Fitting a nanobody to a pyridoxamine 5'-phosphate oxidase family protein

A lysine on one of the target's helices gave this site its character, with the nanobody's aromatic rings gathered against its long side chain. The target was a pyridoxamine 5'-phosphate oxidase family protein from the bacterial candidate phyla. Every structure and every effect on binding described here came from computation, not experiment.

The target sequence: MKTKIEILEFIKRHQVCVLATSSKTGKPEAAAIEFAETDNFELIFDTFSTYRKYPNLKANPNVAVVIGWEDATVQYEGVATEVDGEEMEELKNIFVKKNPGASKFFDIPETRYFKVTPEWLRYRDYSTTPETLIELTEF

The starting nanobody: EVQLVESGGGLVQPGGSLRLSCAASGGTSGDYVMGWFRQAPGKEREFVAAILMDTGSAAYADSVKGRFTISADNSKNTAYLQMNSLKPEDTAVYYCAKDRGSSFYDWGQGTLVTVSS

Numbering ran sequentially along each chain, not by an antibody scheme. That lysine, the target's Lys104, met the binder's Phe37, Phe47 and Tyr105. Binder CDR1 covered target Phe48, Thr50, Tyr51 and Phe105, CDR2 reached Phe48 and Ile108 through Glu110, and CDR3 touched Glu34. All replacements were in the binder, each candidate being compared with its parent, the best design so far.

The first candidate changed glycine 101 to phenylalanine in CDR3, where the glycine had no lasting target contact. It ranked higher and became the parent. The new ring lay against target Ala32 and Glu34, perhaps covering surface that glycine could not reach.

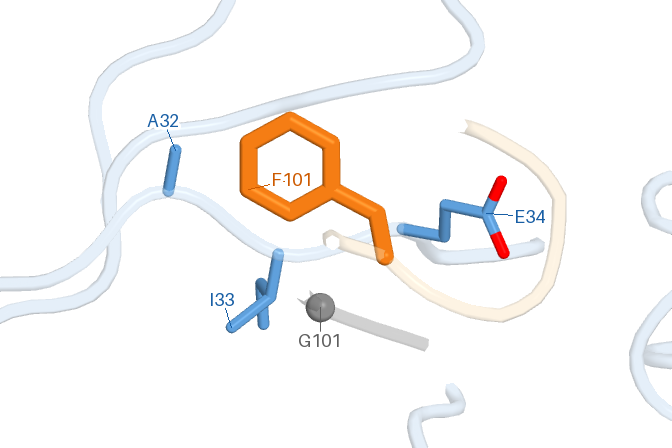
Glycine 101 to phenylalanine beside target Ala32, Ile33 and Glu34, with the old side chain gray, the new one orange and target residues blue. Only one of the repeated predictions is pictured each time, with dashes for its possible hydrogen bonds; some don't hold up in repeat predictions, and the text doesn't count them.

Next came tyrosine 105 to phenylalanine in CDR3. The tyrosine rested on target Lys104 and hydrogen-bonded to it. Predicted affinity decreased, and the parent stayed. The ring now met target Phe105 instead, and a salt bridge from binder Asp99 to Lys104 disappeared. The hydroxyl had probably helped position the lysine.

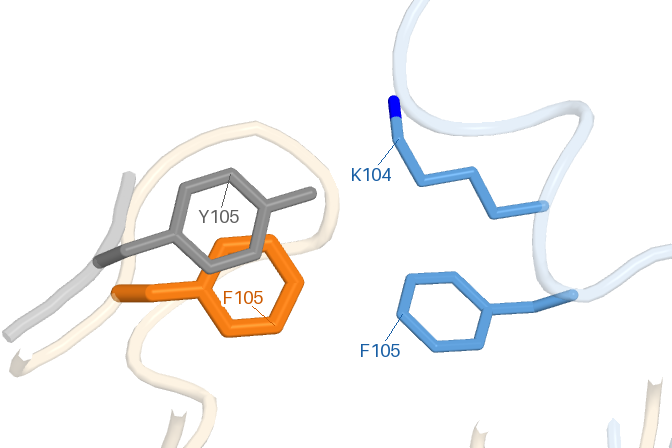
Tyrosine 105 to phenylalanine, with target Lys104 and Phe105.

In CDR2, aspartate 54 to valine altered a residue with no stable partner on the target. This was predicted to strengthen binding and was carried forward. Valine found no stable partner either, but binder Asp31 gained a hydrogen bond to target Thr50, so the benefit may have been indirect.

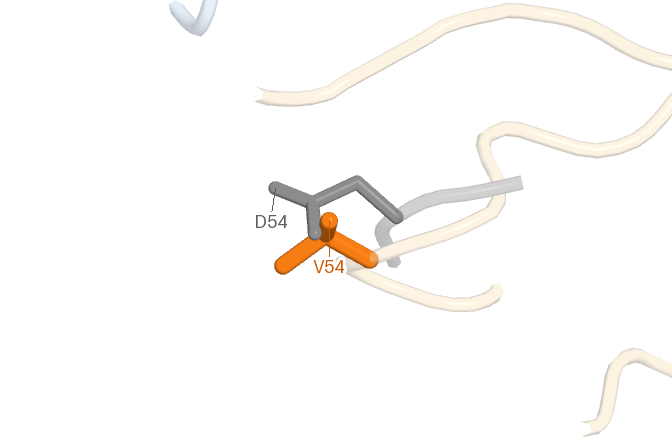
Aspartate 54 to valine, with no target residue near enough to draw.

Aspartate 99 to leucine followed in CDR3, where the aspartate made no consistent target contact in this parent. The candidate ranked lower and was dropped. Leucine reached target Phe48 and Phe105, but binder Thr55 let go of target Glu110, and binder Tyr105 lost its packing against Lys104. Those losses apparently outweighed the added hydrophobic contact.

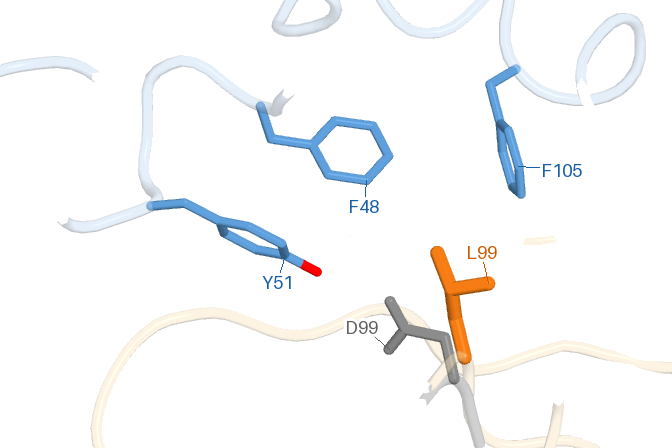
Aspartate 99 to leucine, near target Phe48, Tyr51 and Phe105.

Another candidate returned phenylalanine 101 to glycine, removing a ring that now leaned on target Val16 and Ala32. Predicted affinity was essentially unchanged, and the parent kept its phenylalanine. Glycine held no contact, and binder Ser102 stopped packing against target Glu34. The contacts did not explain this indifference, which left the ring's value in doubt.

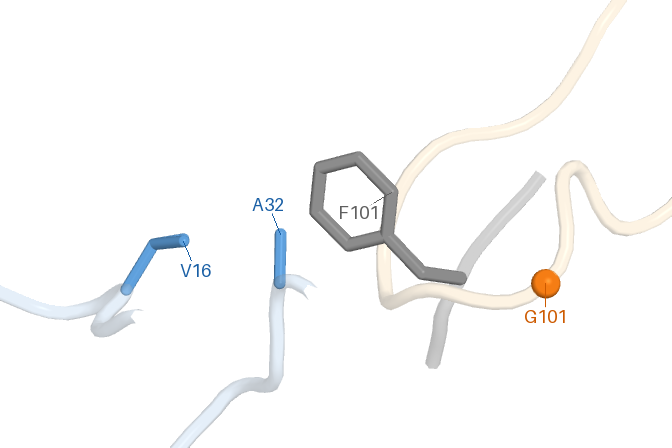
Phenylalanine 101 to glycine, beside target Val16 and Ala32.

Tyrosine 32 to methionine, leucine 52 to tryptophan, phenylalanine 101 to leucine and serine 102 to glycine arrived together. In CDR1, Tyr32 grazed target Tyr51, and in CDR2, Leu52 nestled against target Phe48, Ile108 and Glu110. Binder Phe101 met Val16 and Ala32, while Ser102 hydrogen-bonded to the backbone of target Glu34. The candidate ranked far lower and was discarded. It had no reliable modelled placement, so no single replacement could be blamed.

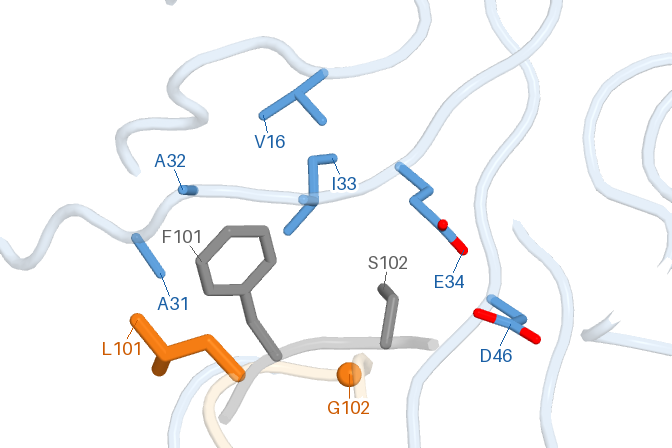
Serine 102 to glycine and phenylalanine 101 to leucine, overlaid on the parent's pose near target Val16, Ala32 and Glu34.

The next combination was tyrosine 32 to tryptophan, valine 33 to proline, aspartate 99 to glycine and phenylalanine 104 to tyrosine. Tyr32 skimmed target Tyr51, Val33 sat against target Phe48 and Phe105, and the two CDR3 residues had no regular partners. Predicted affinity was lower, so the parent remained. Trp32 and Pro33 preserved the old contacts, and Tyr104 brushed target Glu34. Despite some gains elsewhere, binder Asp31 lost Thr50 and Ser102 lost its packing against Glu34, which may have contributed.

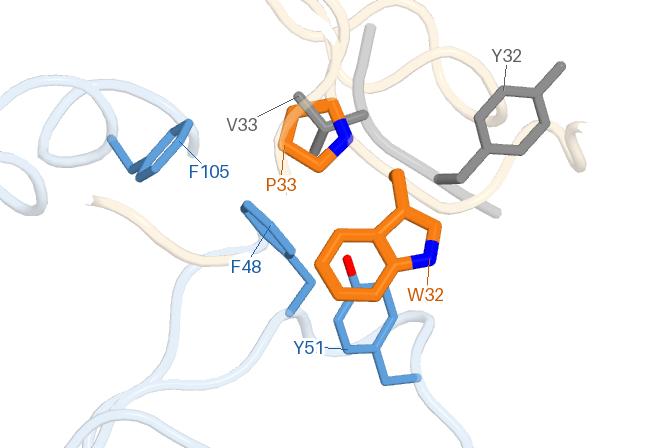
Valine 33 to proline and tyrosine 32 to tryptophan, with target Phe48, Tyr51 and Phe105.

Tyrosine 105 to arginine revisited the binder's hydrogen-bonding partner for target Lys104. It was predicted to weaken binding and was not kept. Arginine made no lasting contact, and binder Ser102 no longer lay against target Glu34. A positive side chain was plausibly a poor substitute for tyrosine beside a lysine.

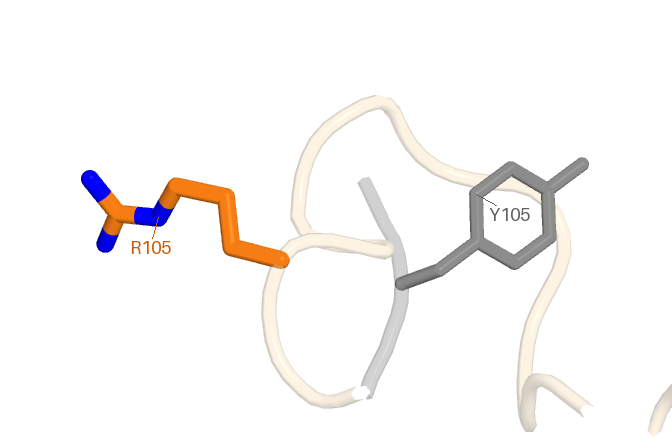
Tyrosine 105 to arginine, with the parent overlaid on the new pose and no target residue near enough to draw.

Tyrosine 32 to leucine then accompanied three CDR2 replacements: threonine 55 to asparagine, serine 57 to arginine and alanine 58 to tyrosine. Thr55 and Ser57 hydrogen-bonded to target Glu110, while Tyr32 lightly touched target Tyr51, and Ala58 target Asp107 and Ile108. Predicted affinity decreased sharply, and the parent stood. No dependable complex emerged. Disturbing the hydroxyls around Glu110 was one possible cause, and crowding by larger residues another.

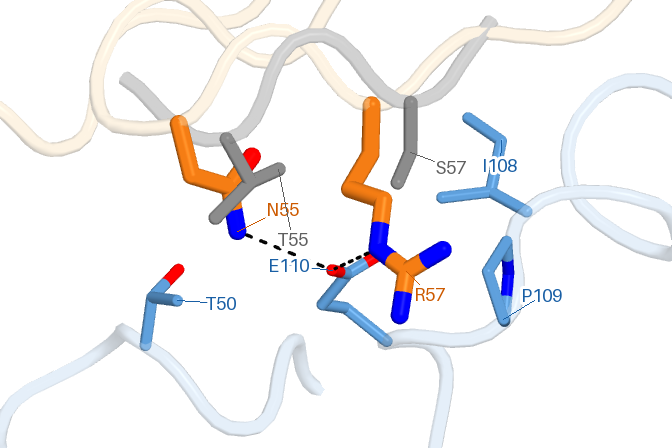
Serine 57 to arginine and threonine 55 to asparagine, near target Thr50, Ile108, Pro109 and Glu110.

Another candidate joined valine 33 to isoleucine, leucine 52 to phenylalanine, serine 102 to valine and tyrosine 105 to proline. Val33 and Leu52 shared target Phe48 and its surroundings, Ser102 held target Glu34, and Tyr105 held Lys104. It ranked far lower and was set aside. With all three loops altered and the placement uncertain, the causes could not be separated.

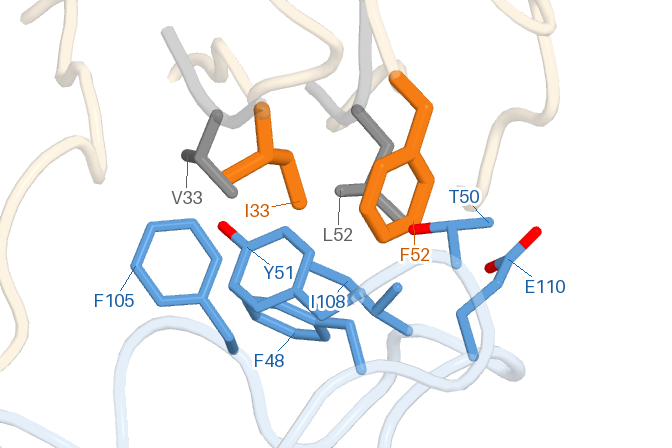
Leucine 52 to phenylalanine and valine 33 to isoleucine, with target Phe48, Phe105, Ile108 and Glu110.

Leucine 52 to valine, on its own, shortened the side chain lying against target Phe48, Ile108 and Glu110. Predicted affinity was far lower, and leucine stayed. The binder could not be placed with confidence, but valine may have been too short to fill that space.

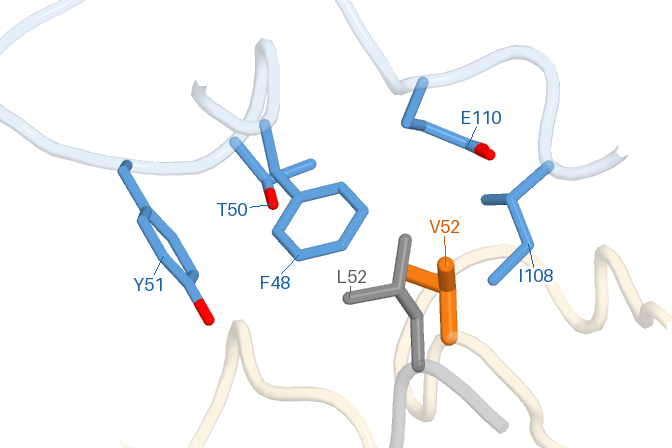
Leucine 52 to valine, near target Phe48, Ile108 and Glu110.

Leucine 52 to phenylalanine offered the same target residues an aromatic ring. This was predicted to weaken binding greatly and was not adopted. No trustworthy pose resulted. Since phenylalanine is also hydrophobic, shape seemed to matter here as well as oiliness.

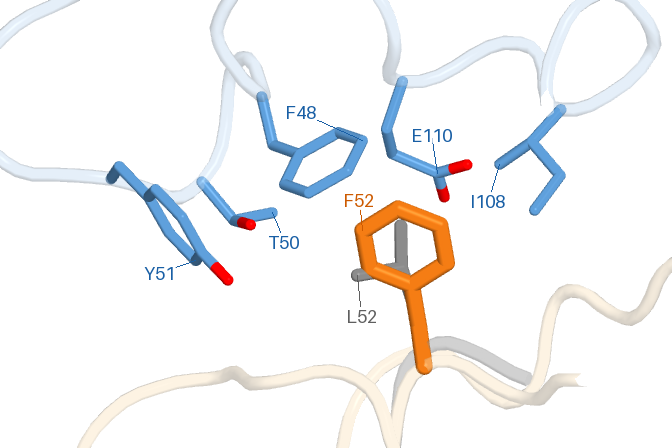
Leucine 52 to phenylalanine, near target Phe48, Ile108 and Glu110.

Leucine 52 to tyrosine brought a ring with a hydroxyl to leucine's place by target Phe48 and Glu110. It ranked far lower, leaving the parent intact. Again the geometry was unresolved. Taken together, the smaller and larger replacements suggested a close fit to leucine's length and branching.

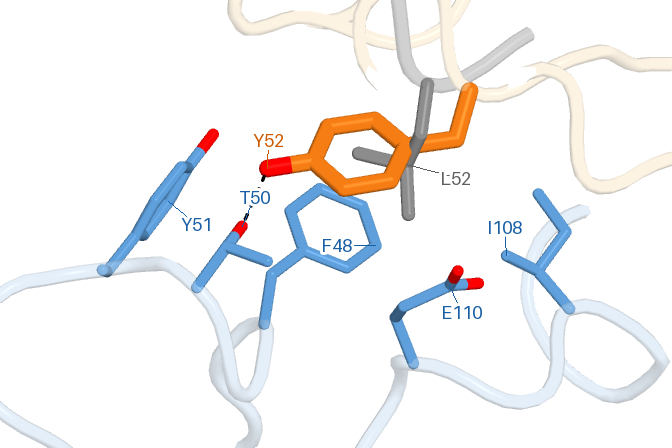
Leucine 52 to tyrosine, near target Phe48, Ile108 and Glu110.

In CDR1, aspartate 31 to isoleucine replaced a residue that touched and hydrogen-bonded to target Thr50. Predicted affinity decreased steeply, and the candidate was dropped. Isoleucine found no steady partner, and binder Ser102 and Ser103 lost contacts with target Glu34. Position 31 probably needed a polar group for the threonine.

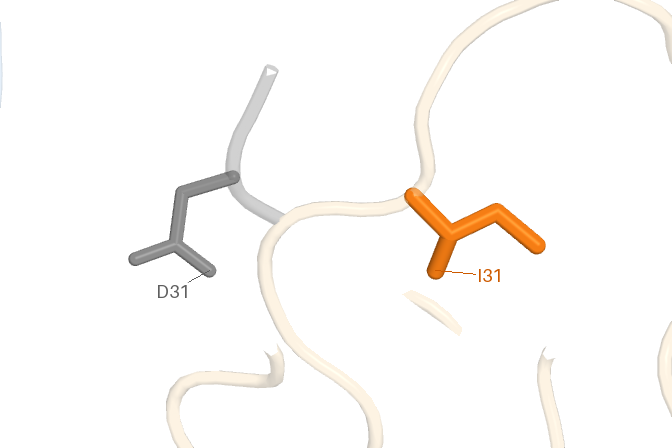
Aspartate 31 to isoleucine, with the parent overlaid on the new pose and no target residue near enough to draw.

Aspartate 99 to serine removed the charge from a CDR3 residue lacking any consistent target contact. It ranked far lower and was not retained. Serine only grazed target Phe105, binder Lys65 lost its salt bridge to target Asp107, and contacts shifted in CDR1 and CDR2. The binder may have settled differently, though the contacts did not explain so large a loss.

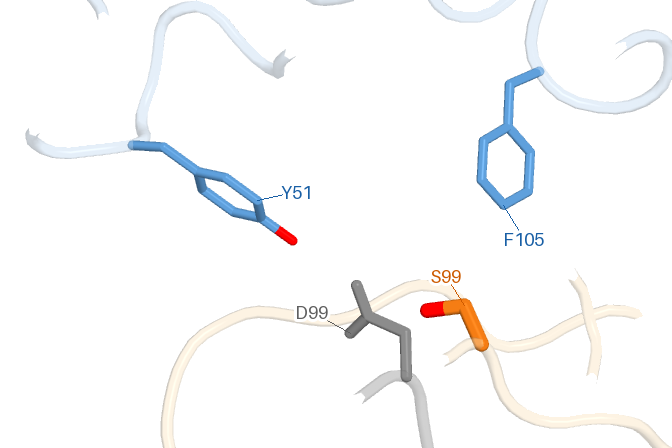
Aspartate 99 to serine, beside target Tyr51 and Phe105.

Then came aspartate 31 to asparagine, serine 57 to glycine, aspartate 99 to proline and tyrosine 105 to arginine. Asp31, Ser57 and Tyr105 hydrogen-bonded to target Thr50, Glu110 and Lys104 respectively, while Asp99 had no steady partner. Predicted affinity increased, and this candidate became the parent. Asn31 hydrogen-bonded to both backbone and side chain of Thr50 and leaned on target Tyr51, while Pro99 met target Phe105. Gly57 merely skimmed the target's Ile108 to Glu110, and Arg105 held nothing. The amide, able to donate and accept hydrogen bonds, and proline's compact nonpolar ring may have offset the arginine, which had ranked lower alone. No replacement could be credited individually.

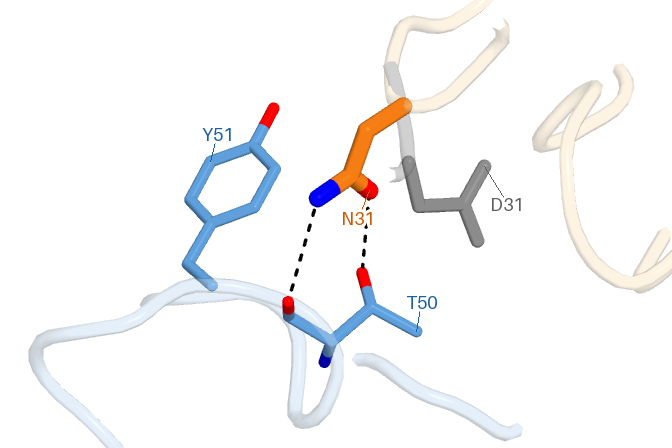
Aspartate 31 to asparagine, with target Thr50 and Tyr51.

That candidate was the best overall, combining Asn31, Gly57, Pro99 and Arg105 with the earlier Val54 and Phe101. It ranked far higher than the starting nanobody, and its modelled interface was moderately confident.

The final nanobody: EVQLVESGGGLVQPGGSLRLSCAASGGTSGNYVMGWFRQAPGKEREFVAAILMVTGGAAYADSVKGRFTISADNSKNTAYLQMNSLKPEDTAVYYCAKPRFSSFRDWGQGTLVTVSS

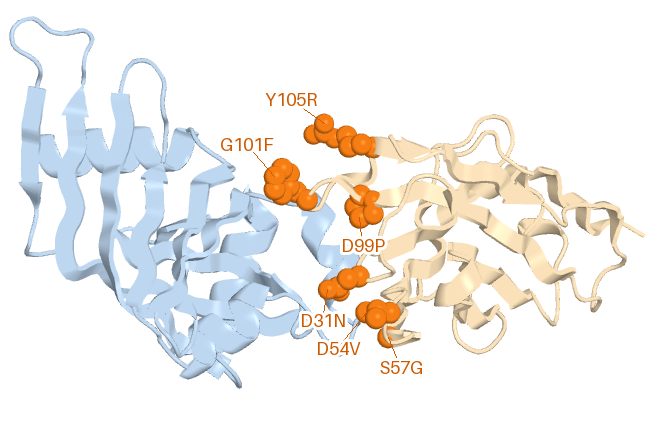
The whole final complex, with the target pale blue, the binder pale orange and side chains differing from the start as orange spheres.

The predictions favored modestly sized nonpolar residues against the target's Phe48 and Phe105: binder Val33, Pro99 in its combination, and above all Leu52. Around them they favored hydrogen-bonding partners, with binder Asn31 at target Thr50, Thr55 at Glu110 and Ser102 at Glu34. The binder's aromatic Phe37, Phe47 and Phe104 covered target Lys104. Its Val54 ended up against Thr50, and its Phe101 added strand contacts of uncertain worth.

The predictions argued against valine or aromatic rings at binder position 52, isoleucine in place of a polar residue at 31, and the isolated replacements tried at 99 and 105. They favored preserving the fit of Leu52 and the surrounding hydrogen bonds over adding hydrophobic contact at their expense.